# Shaping a nanobody against a HEPN domain protein

The target is a HEPN domain protein from Desulfurococcaceae, and the binder is a nanobody. All structures and binding effects here are computed predictions, not measurements.

Target sequence: MSMEYVDLLRSRAKRYLESALNNLLSNRFDVAIVEAEIASQLALKALIAKIGFEPPRTHMVRQLFSFIIDNRLLPENMLNIIRNYVKKNREKLIILERARIVGQYGASDVDRDEAEIAVNTAREVLGVVEKLWEMVV

Starting nanobody: QVQLQESGGGLVQAGGSLRLSCAASGYTSGIIYMGWYRQAPGKEREFVAAIIDLGITAYADSVKGRFTISRDNAKNTVYLQMNSLKPEDTAVYYCAAAREITPLFDYWGQGTQVTVSS

Folding the sequences together gives this model.
């Protein structure tokens, strides 16, 4: 997997978060939550690819985190950053994982609170990825 | 606990430019989200531009391509470069800040007037 492709995944994750932020602030909550989920999964896939592994095909954010942890893809101090984040934020991550389906196919309108949770959680996920990105050689 | 101070407003002719600044002081640790809103007389306050601590930005459709938001994290200052100004950009511009991404900001400045003449 080329470094150019790794950088492309990373930049796409950031562009999706930018779009999610703009849609949240424009009250387009259903689009915002879909883009927040996409941003989060792409950021994690980019990190896995930067480490040197093929990203799994799952879209589930917690499964991507578990792939890194269970296969010990990083030194233990970096894995602890991920473990602590996931443990503290389990419910928000579940909301984020559901956001893609809810925003595209849900029978009810997405409210502001759901959109804020999803976009804020996506920002946190990208933040964790950025912190680890600088630590990976 | 956070004070926001806007500056840089004024009177400018259509097609001109202005640069707004907003300096944050006090307990600024944990502020991840800063932005600009504006309010014209008799209208609701509306979103203009925002930036988060990852450097990711958002803009209202009406200003996209003309306005640029930026942030100096070392100074806890956000800027709004406003180019190609139009009379409809006339408003009081408010700086806002929050510890999470929300349209309901925790802190607001007192505002600075921008007037664009024809």

Residues are numbered sequentially along each chain, without an antibody numbering scheme. The starting design lies against a helical face of the target. Its Ile32 in CDR1 and Ile52, Asp53 and Leu54 in CDR2 gather around target Arg123, while binder Ile56, Ala58 and Tyr59 follow the target from Lys14 to Asn22. Binder Tyr33 and framework Phe47 cover target Leu25, and CDR3 reaches target Glu116, Val119 and Asn120. Each mutant is built from the running best, initially this design, and compared with it.

## 1. Tyr33 to Leu and Pro103 to Glu

Binder Tyr33 rests on target Leu25, and Pro103 in CDR3 rests on target Glu116. The prediction is that these replacements together strengthen binding, so both are carried forward.

Leu33 only grazes target Leu21, and Glu103 only grazes target Glu116. Nearby, binder Ile52 gains packing on target Leu21, while CDR3 gives up hydrogen bonds and packs differently. These contacts do not clearly explain the gain, and neither replacement can be credited alone.

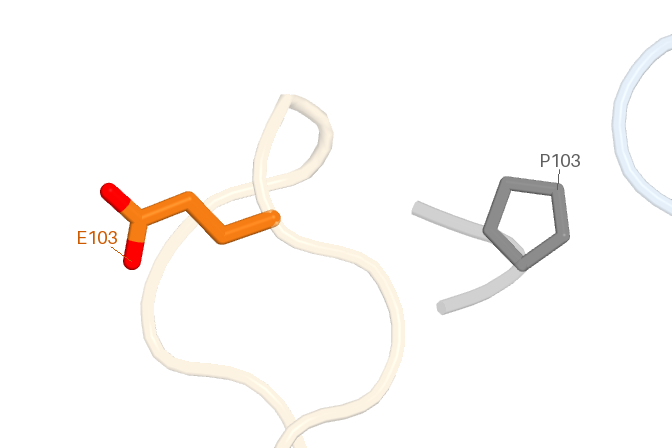
Pro103 to Glu, with the old binder laid onto the new pose, the old side chain gray and the new one orange; target residues, blue in close-ups, are too distant to be drawn here. The close-ups each come from a single predicted structure, whose polar contacts are dashed; some don't hold up in repeat predictions, and the text doesn't count them.

## 2. Leu54 to Asn

In the running best, Leu54 of CDR2 lies against target Leu126 and Gly127. Once it becomes Asn, the binder is predicted to grip the target far more loosely, and Leu stays.

Asn54 merely brushes target Leu17 and Arg123. A polar amide is probably a poor substitute for leucine on this nonpolar patch.

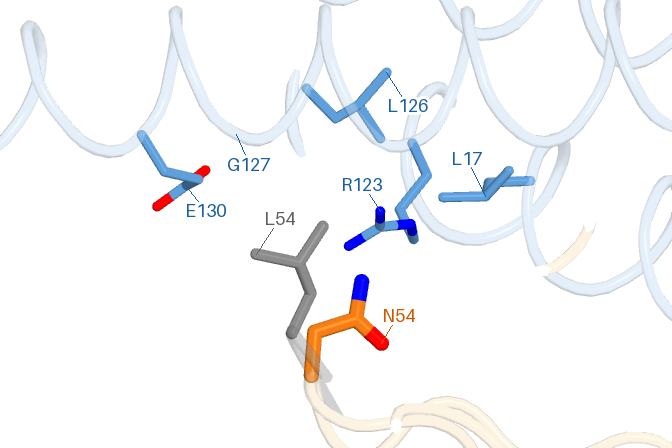
Leu54 to Asn, with target Leu17, Arg123, Leu126, Gly127 and Glu130.

## 3. Glu100 to Arg

Glu100 in CDR3 has no lasting contact with the target. Here is what Arg does to this binder: it raises predicted affinity, and it joins the running best.

Arg100 forms a salt bridge with target Glu116. Hydrogen bonds also return between the binder's Ile101 backbone and target Asn120, and between binder Thr102 and target Glu116. The benefit may come from the new charge pair, from removing a negative charge near Glu116, or from both.

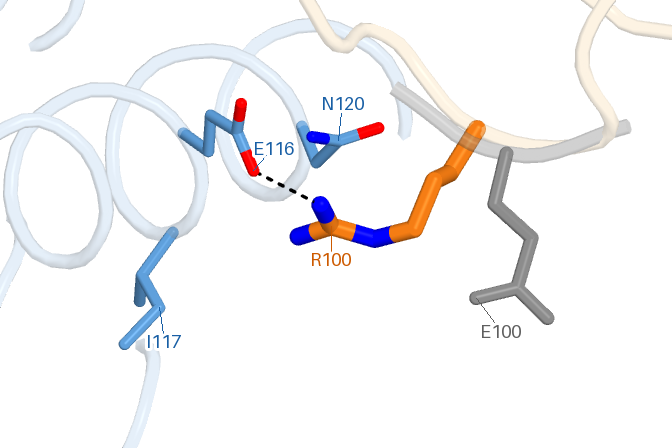
Glu100 to Arg, with target Glu116, Ile117 and Asn120.

## 4. Ala50 to Phe

Ala50 in CDR2 just reaches target Leu25. Phe here is expected to weaken binding greatly, so it is not kept.

The ring does pack against Leu25, but binder Glu103 loses target Phe29, and binder Leu104 loses target Arg112. The added bulk seems to displace CDR3.

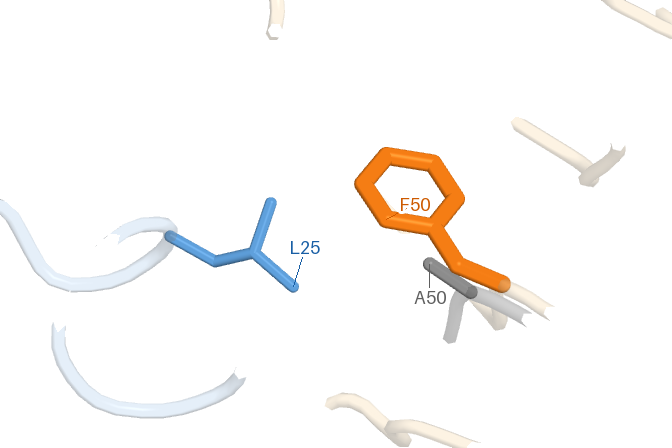
Ala50 to Phe, beside target Leu25.

## 5. Asp53 to Trp and Thr57 to Arg

In CDR2, Asp53 makes a salt bridge with target Arg123, and Thr57 lightly touches target Glu18 and Leu21. With both replacements made, the modelled grip is much looser, and the running best stands.

Trp53 hardly meets Arg123, and Arg57 hardly meets Glu18. Losing the salt bridge is a plausible cause, although the two effects cannot be separated.

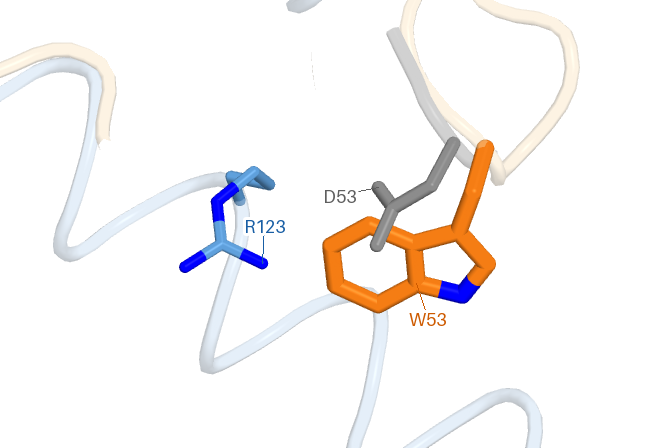
Asp53 to Trp, beside target Arg123.

## 6. Thr57 to Ser and Arg100 to Tyr

Binder Thr57 skims target Glu18 and Leu21, while Arg100 pairs with target Glu116. These replacements lower computed affinity sharply, and neither is retained.

Ser57 still skims Glu18, but Tyr100 finds no stable partner. Trading a charge pair for a large, unengaged ring may be costly, though Ser57 could also contribute.

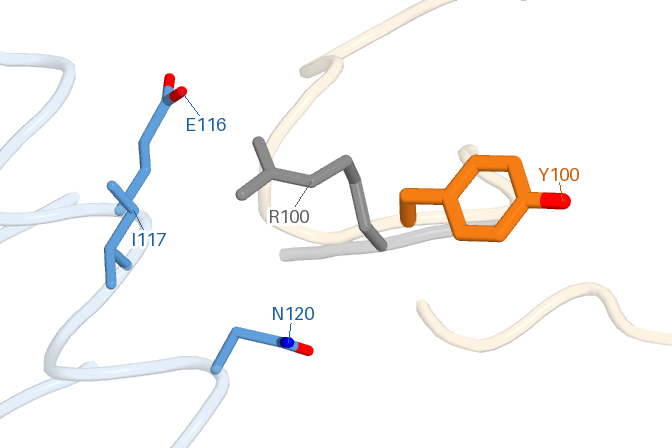
Arg100 to Tyr, with target Glu116, Ile117 and Asn120.

## 7. Ile32 to Val

Ile32 in CDR1 leans on target Arg123. The prediction is that shortening it to Val weakens binding, so Ile remains.

Val32 still contacts Arg123, while binder Glu103 loses its packing on target Leu25. With one carbon fewer, valine probably covers the arginine side chain less fully.

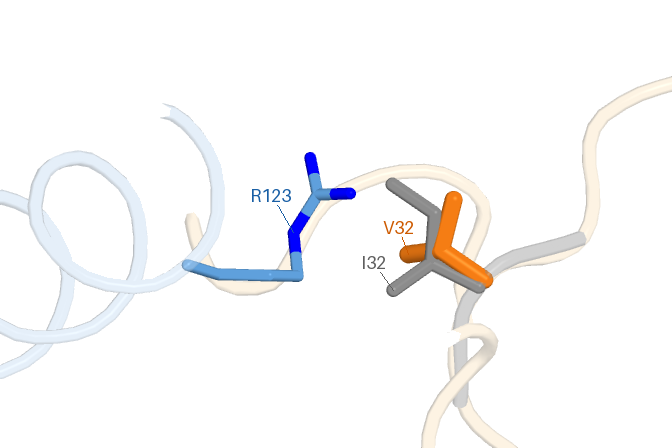
Ile32 to Val, beside target Arg123.

## 8. Thr57 to Asn and Arg100 to Ser

Binder Thr57 sits at the fringe of target Glu18 and Leu21, and Arg100 bridges to target Glu116. Once both are replaced, the binder is predicted to grip about as tightly as the running best, which stays as it is.

Asn57 grazes Glu18 and Ser100 grazes target Asn120. The salt bridge and neighboring CDR3 hydrogen bonds disappear, while binder Phe47 gains contact with target Asn22. The bridge therefore looks dispensable in this combination, suggesting that removing Glu100 supplies part of the gain in mutant 3. Compensation by Asn57 is also possible.

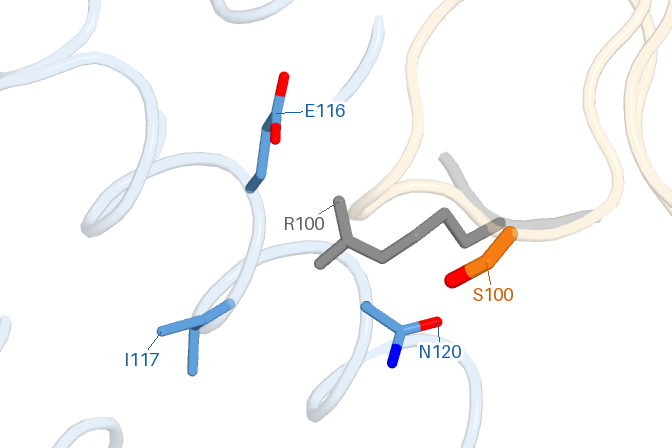
Arg100 to Ser, with target Glu116, Ile117 and Asn120.

## 9. Ala58 to Leu

Ala58 in CDR2 nestles against target Leu21 and Asn22. Here is what Leu does: it lowers predicted affinity, and it is set aside.

Leu58 keeps both contacts and adds target Leu25, but binder Phe47 and Glu103 lose their hold on that residue. The larger side chain apparently competes with its own neighbors.

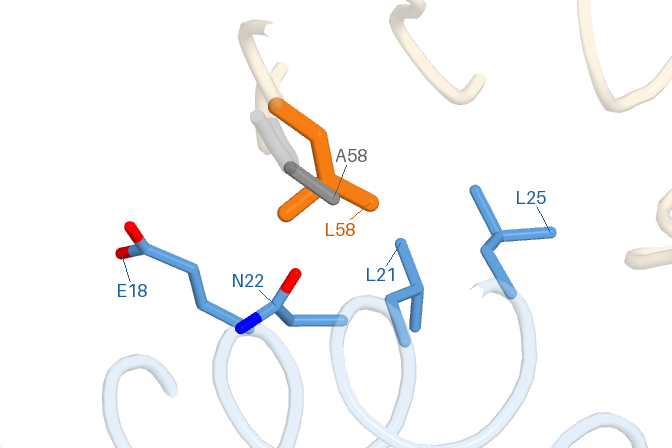
Ala58 to Leu, with target Glu18, Leu21, Asn22 and Leu25.

## 10. Thr102 to Leu

Thr102 in CDR3 hydrogen-bonds to target Glu116. Leu is expected to weaken binding severely, and Thr is kept.

Leu102 packs against target Glu116 and Ile117 but has no hydroxyl to offer. Binder Arg100 also loses its salt bridge, and Ile101 its backbone bond to target Asn120. Threonine likely helps position this whole stretch of loop.

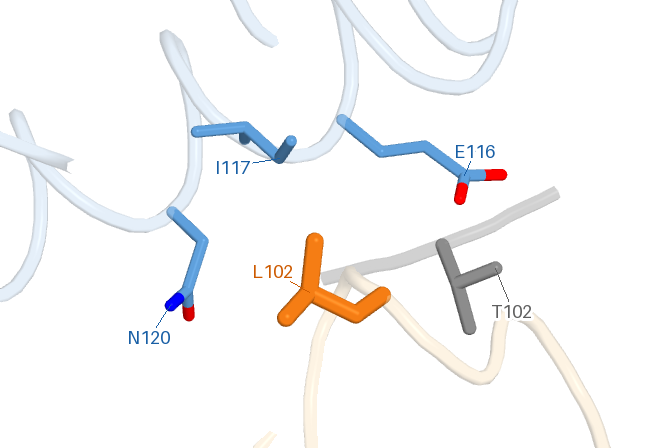
Thr102 to Leu, with the old binder laid onto the new pose, near target Glu116, Ile117 and Asn120.

## 11. Ala58 to Tyr and Glu103 to Val

Binder Ala58 touches target Leu21 and Asn22. Binder Glu103 now lies against target Leu25 and Phe29, forms a salt bridge with Arg112, and makes a backbone hydrogen bond to Glu116. With both replaced, the modelled grip is far looser, so the pair is dropped.

Tyr58 adds packing on Leu25 and hydrogen bonds to target Asn22 and Ser26. Val103 keeps the backbone bond and touches Leu25 and Arg112, without the salt bridge. Bulk at 58 or the lost charge at 103 might outweigh the added bonds.

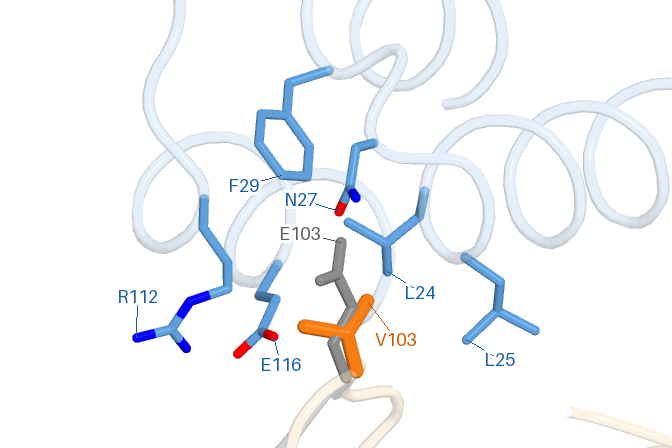
Glu103 to Val, with target Leu25, Phe29, Arg112 and Glu116 among the residues drawn.

## 12. Asp53 to Tyr and Ala58 to Asn

Binder Asp53 pairs with target Arg123, and Ala58 fits against target Leu21 and Asn22. These replacements lower computed affinity greatly, leaving the running best unchanged.

The mutant cannot be placed reliably on the target, so its contacts offer no explanation. The result is at least consistent with the other replacements at these positions.

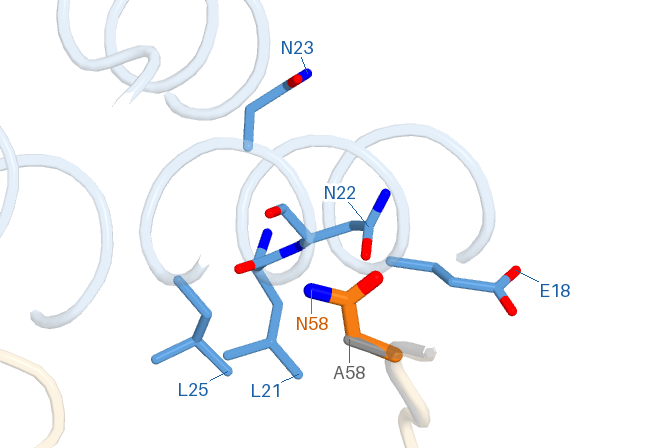
Ala58 to Asn, with the mutant laid onto the earlier design's pose, near target Glu18, Leu21, Asn22, Asn23 and Leu25.

## 13. Ile101 to Leu

Ile101 in CDR3 sits among target Val119, Asn120 and Arg123, with a backbone hydrogen bond to Asn120. The prediction is that Leu weakens binding, so Ile stays.

Leu101 touches the same residues but loses the backbone bond, and binder Arg100 and Thr102 lose their polar links to target Glu116. Since these side chains are isomers, branching shape probably matters here.

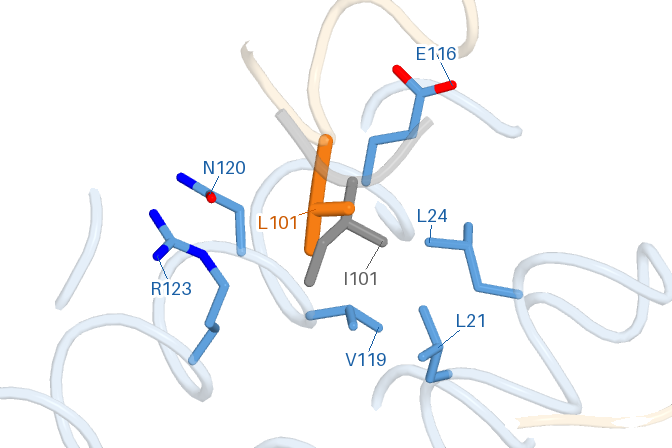
Ile101 to Leu, with target Leu21, Leu24, Glu116, Val119, Asn120 and Arg123.

## 14. Tyr59 to His and Glu103 to Pro

Tyr59 in CDR2 bonds through its backbone to target Asn22, while binder Glu103 engages target Leu25, Phe29, Arg112 and Glu116. Once both replacements are made, the binder is predicted to grip more tightly, and this mutant becomes the running best.

His59 preserves the backbone bond. Pro103, the starting residue restored, now packs against target Leu24, Leu25, Arg112 and Glu116. Its rigid nonpolar ring may repay the lost salt bridge, but the contribution of His59 is not isolated.

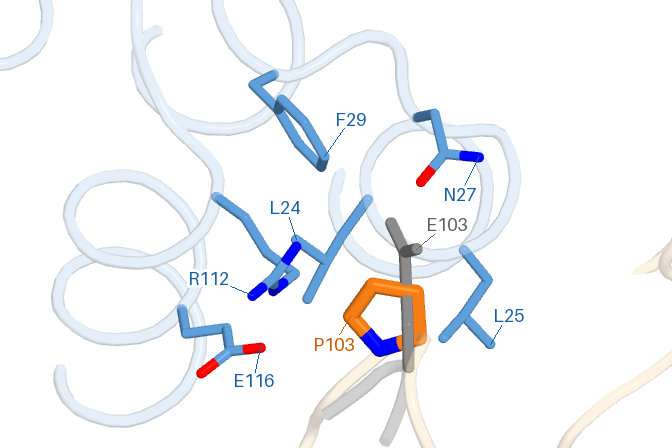
Glu103 to Pro, with target Leu24, Leu25, Asn27, Phe29, Arg112 and Glu116.

## 15. Pro103 to His

Binder Pro103 lies among target Leu24, Leu25, Arg112 and Glu116. Here is what His does: it lowers predicted affinity, and Pro is retained.

His103 hydrogen-bonds to Arg112 and Glu116 but no longer packs against either leucine, and binder Leu104 loses Arg112. The new polar bonds apparently do not make up for the lost packing.

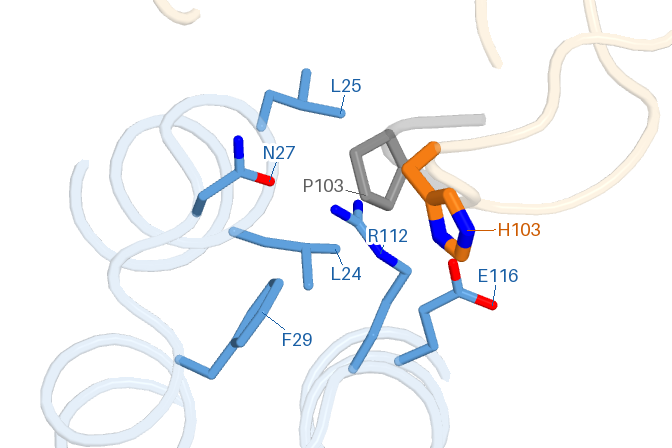
Pro103 to His, with target Leu24, Leu25, Asn27, Phe29, Arg112 and Glu116.

## 16. Ile101 to Thr

Binder Ile101 contacts target Val119, Asn120 and Arg123. Thr is expected to weaken binding greatly, and it is not adopted.

Thr101 holds no consistent contact, and the polar links from binder Arg100 and Thr102 to target Glu116 vanish. Threonine branches like isoleucine but is probably too small and polar to anchor the loop.

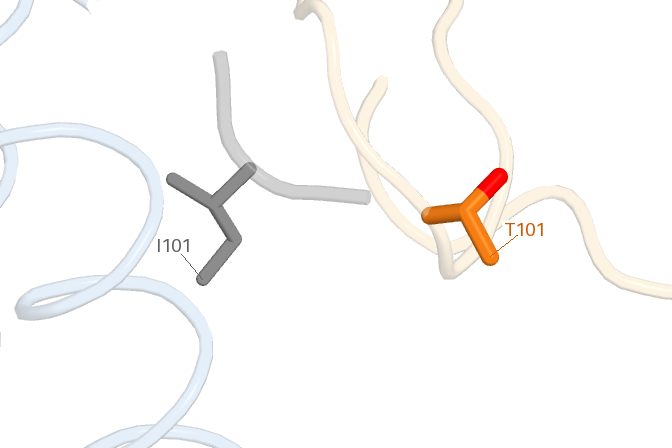
Ile101 to Thr, with the old binder laid onto the new pose and no target residue near enough to draw.

## What the target wants from a binder

The overall best is mutant 14: QVQLQESGGGLVQAGGSLRLSCAASGYTSGIILMGWYRQAPGKEREFVAAIIDLGITAHADSVKGRFTISRDNAKNTVYLQMNSLKPEDTAVYYCAAARRITPLFDYWGQGTQVTVSS

It differs from the start by Tyr33 to Leu, Tyr59 to His and Glu100 to Arg. Its predicted binding is far better than the starting design's, and its interface is modelled with confidence.

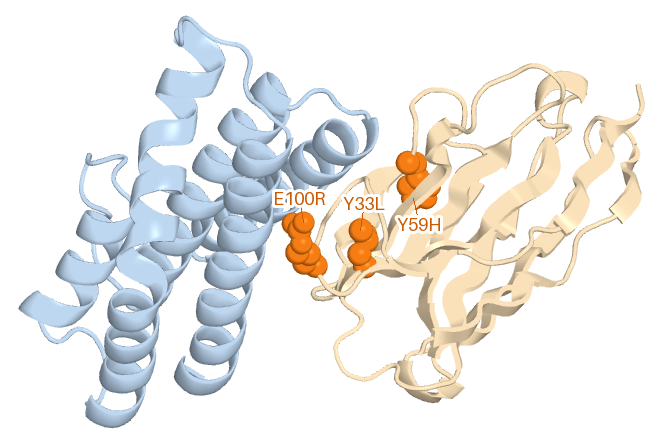
The whole final complex, with the target pale blue, the binder pale orange and the side chains that differ from the start as orange spheres.

The predictions favor a binder that surrounds target Arg123 with an acidic Asp53 and with isoleucines at 32, 52 and 101, and that places a nonpolar Leu54 by target Leu126. In CDR3 they favor the particular shape of Ile101, the hydroxyl of Thr102 facing target Glu116, and Pro over His at 103. At binder position 100, Arg is preferred to Glu, although Ser is tolerated alongside Asn57.

Near target Leu21, Asn22 and Leu25, the predictions favor keeping binder positions 50 and 58 as small as alanine, with position 59 bonding through its backbone. They argue against adding bulk at those alanines, shrinking the hydrophobic anchors or making them polar, and gaining one contact at the expense of its neighbors.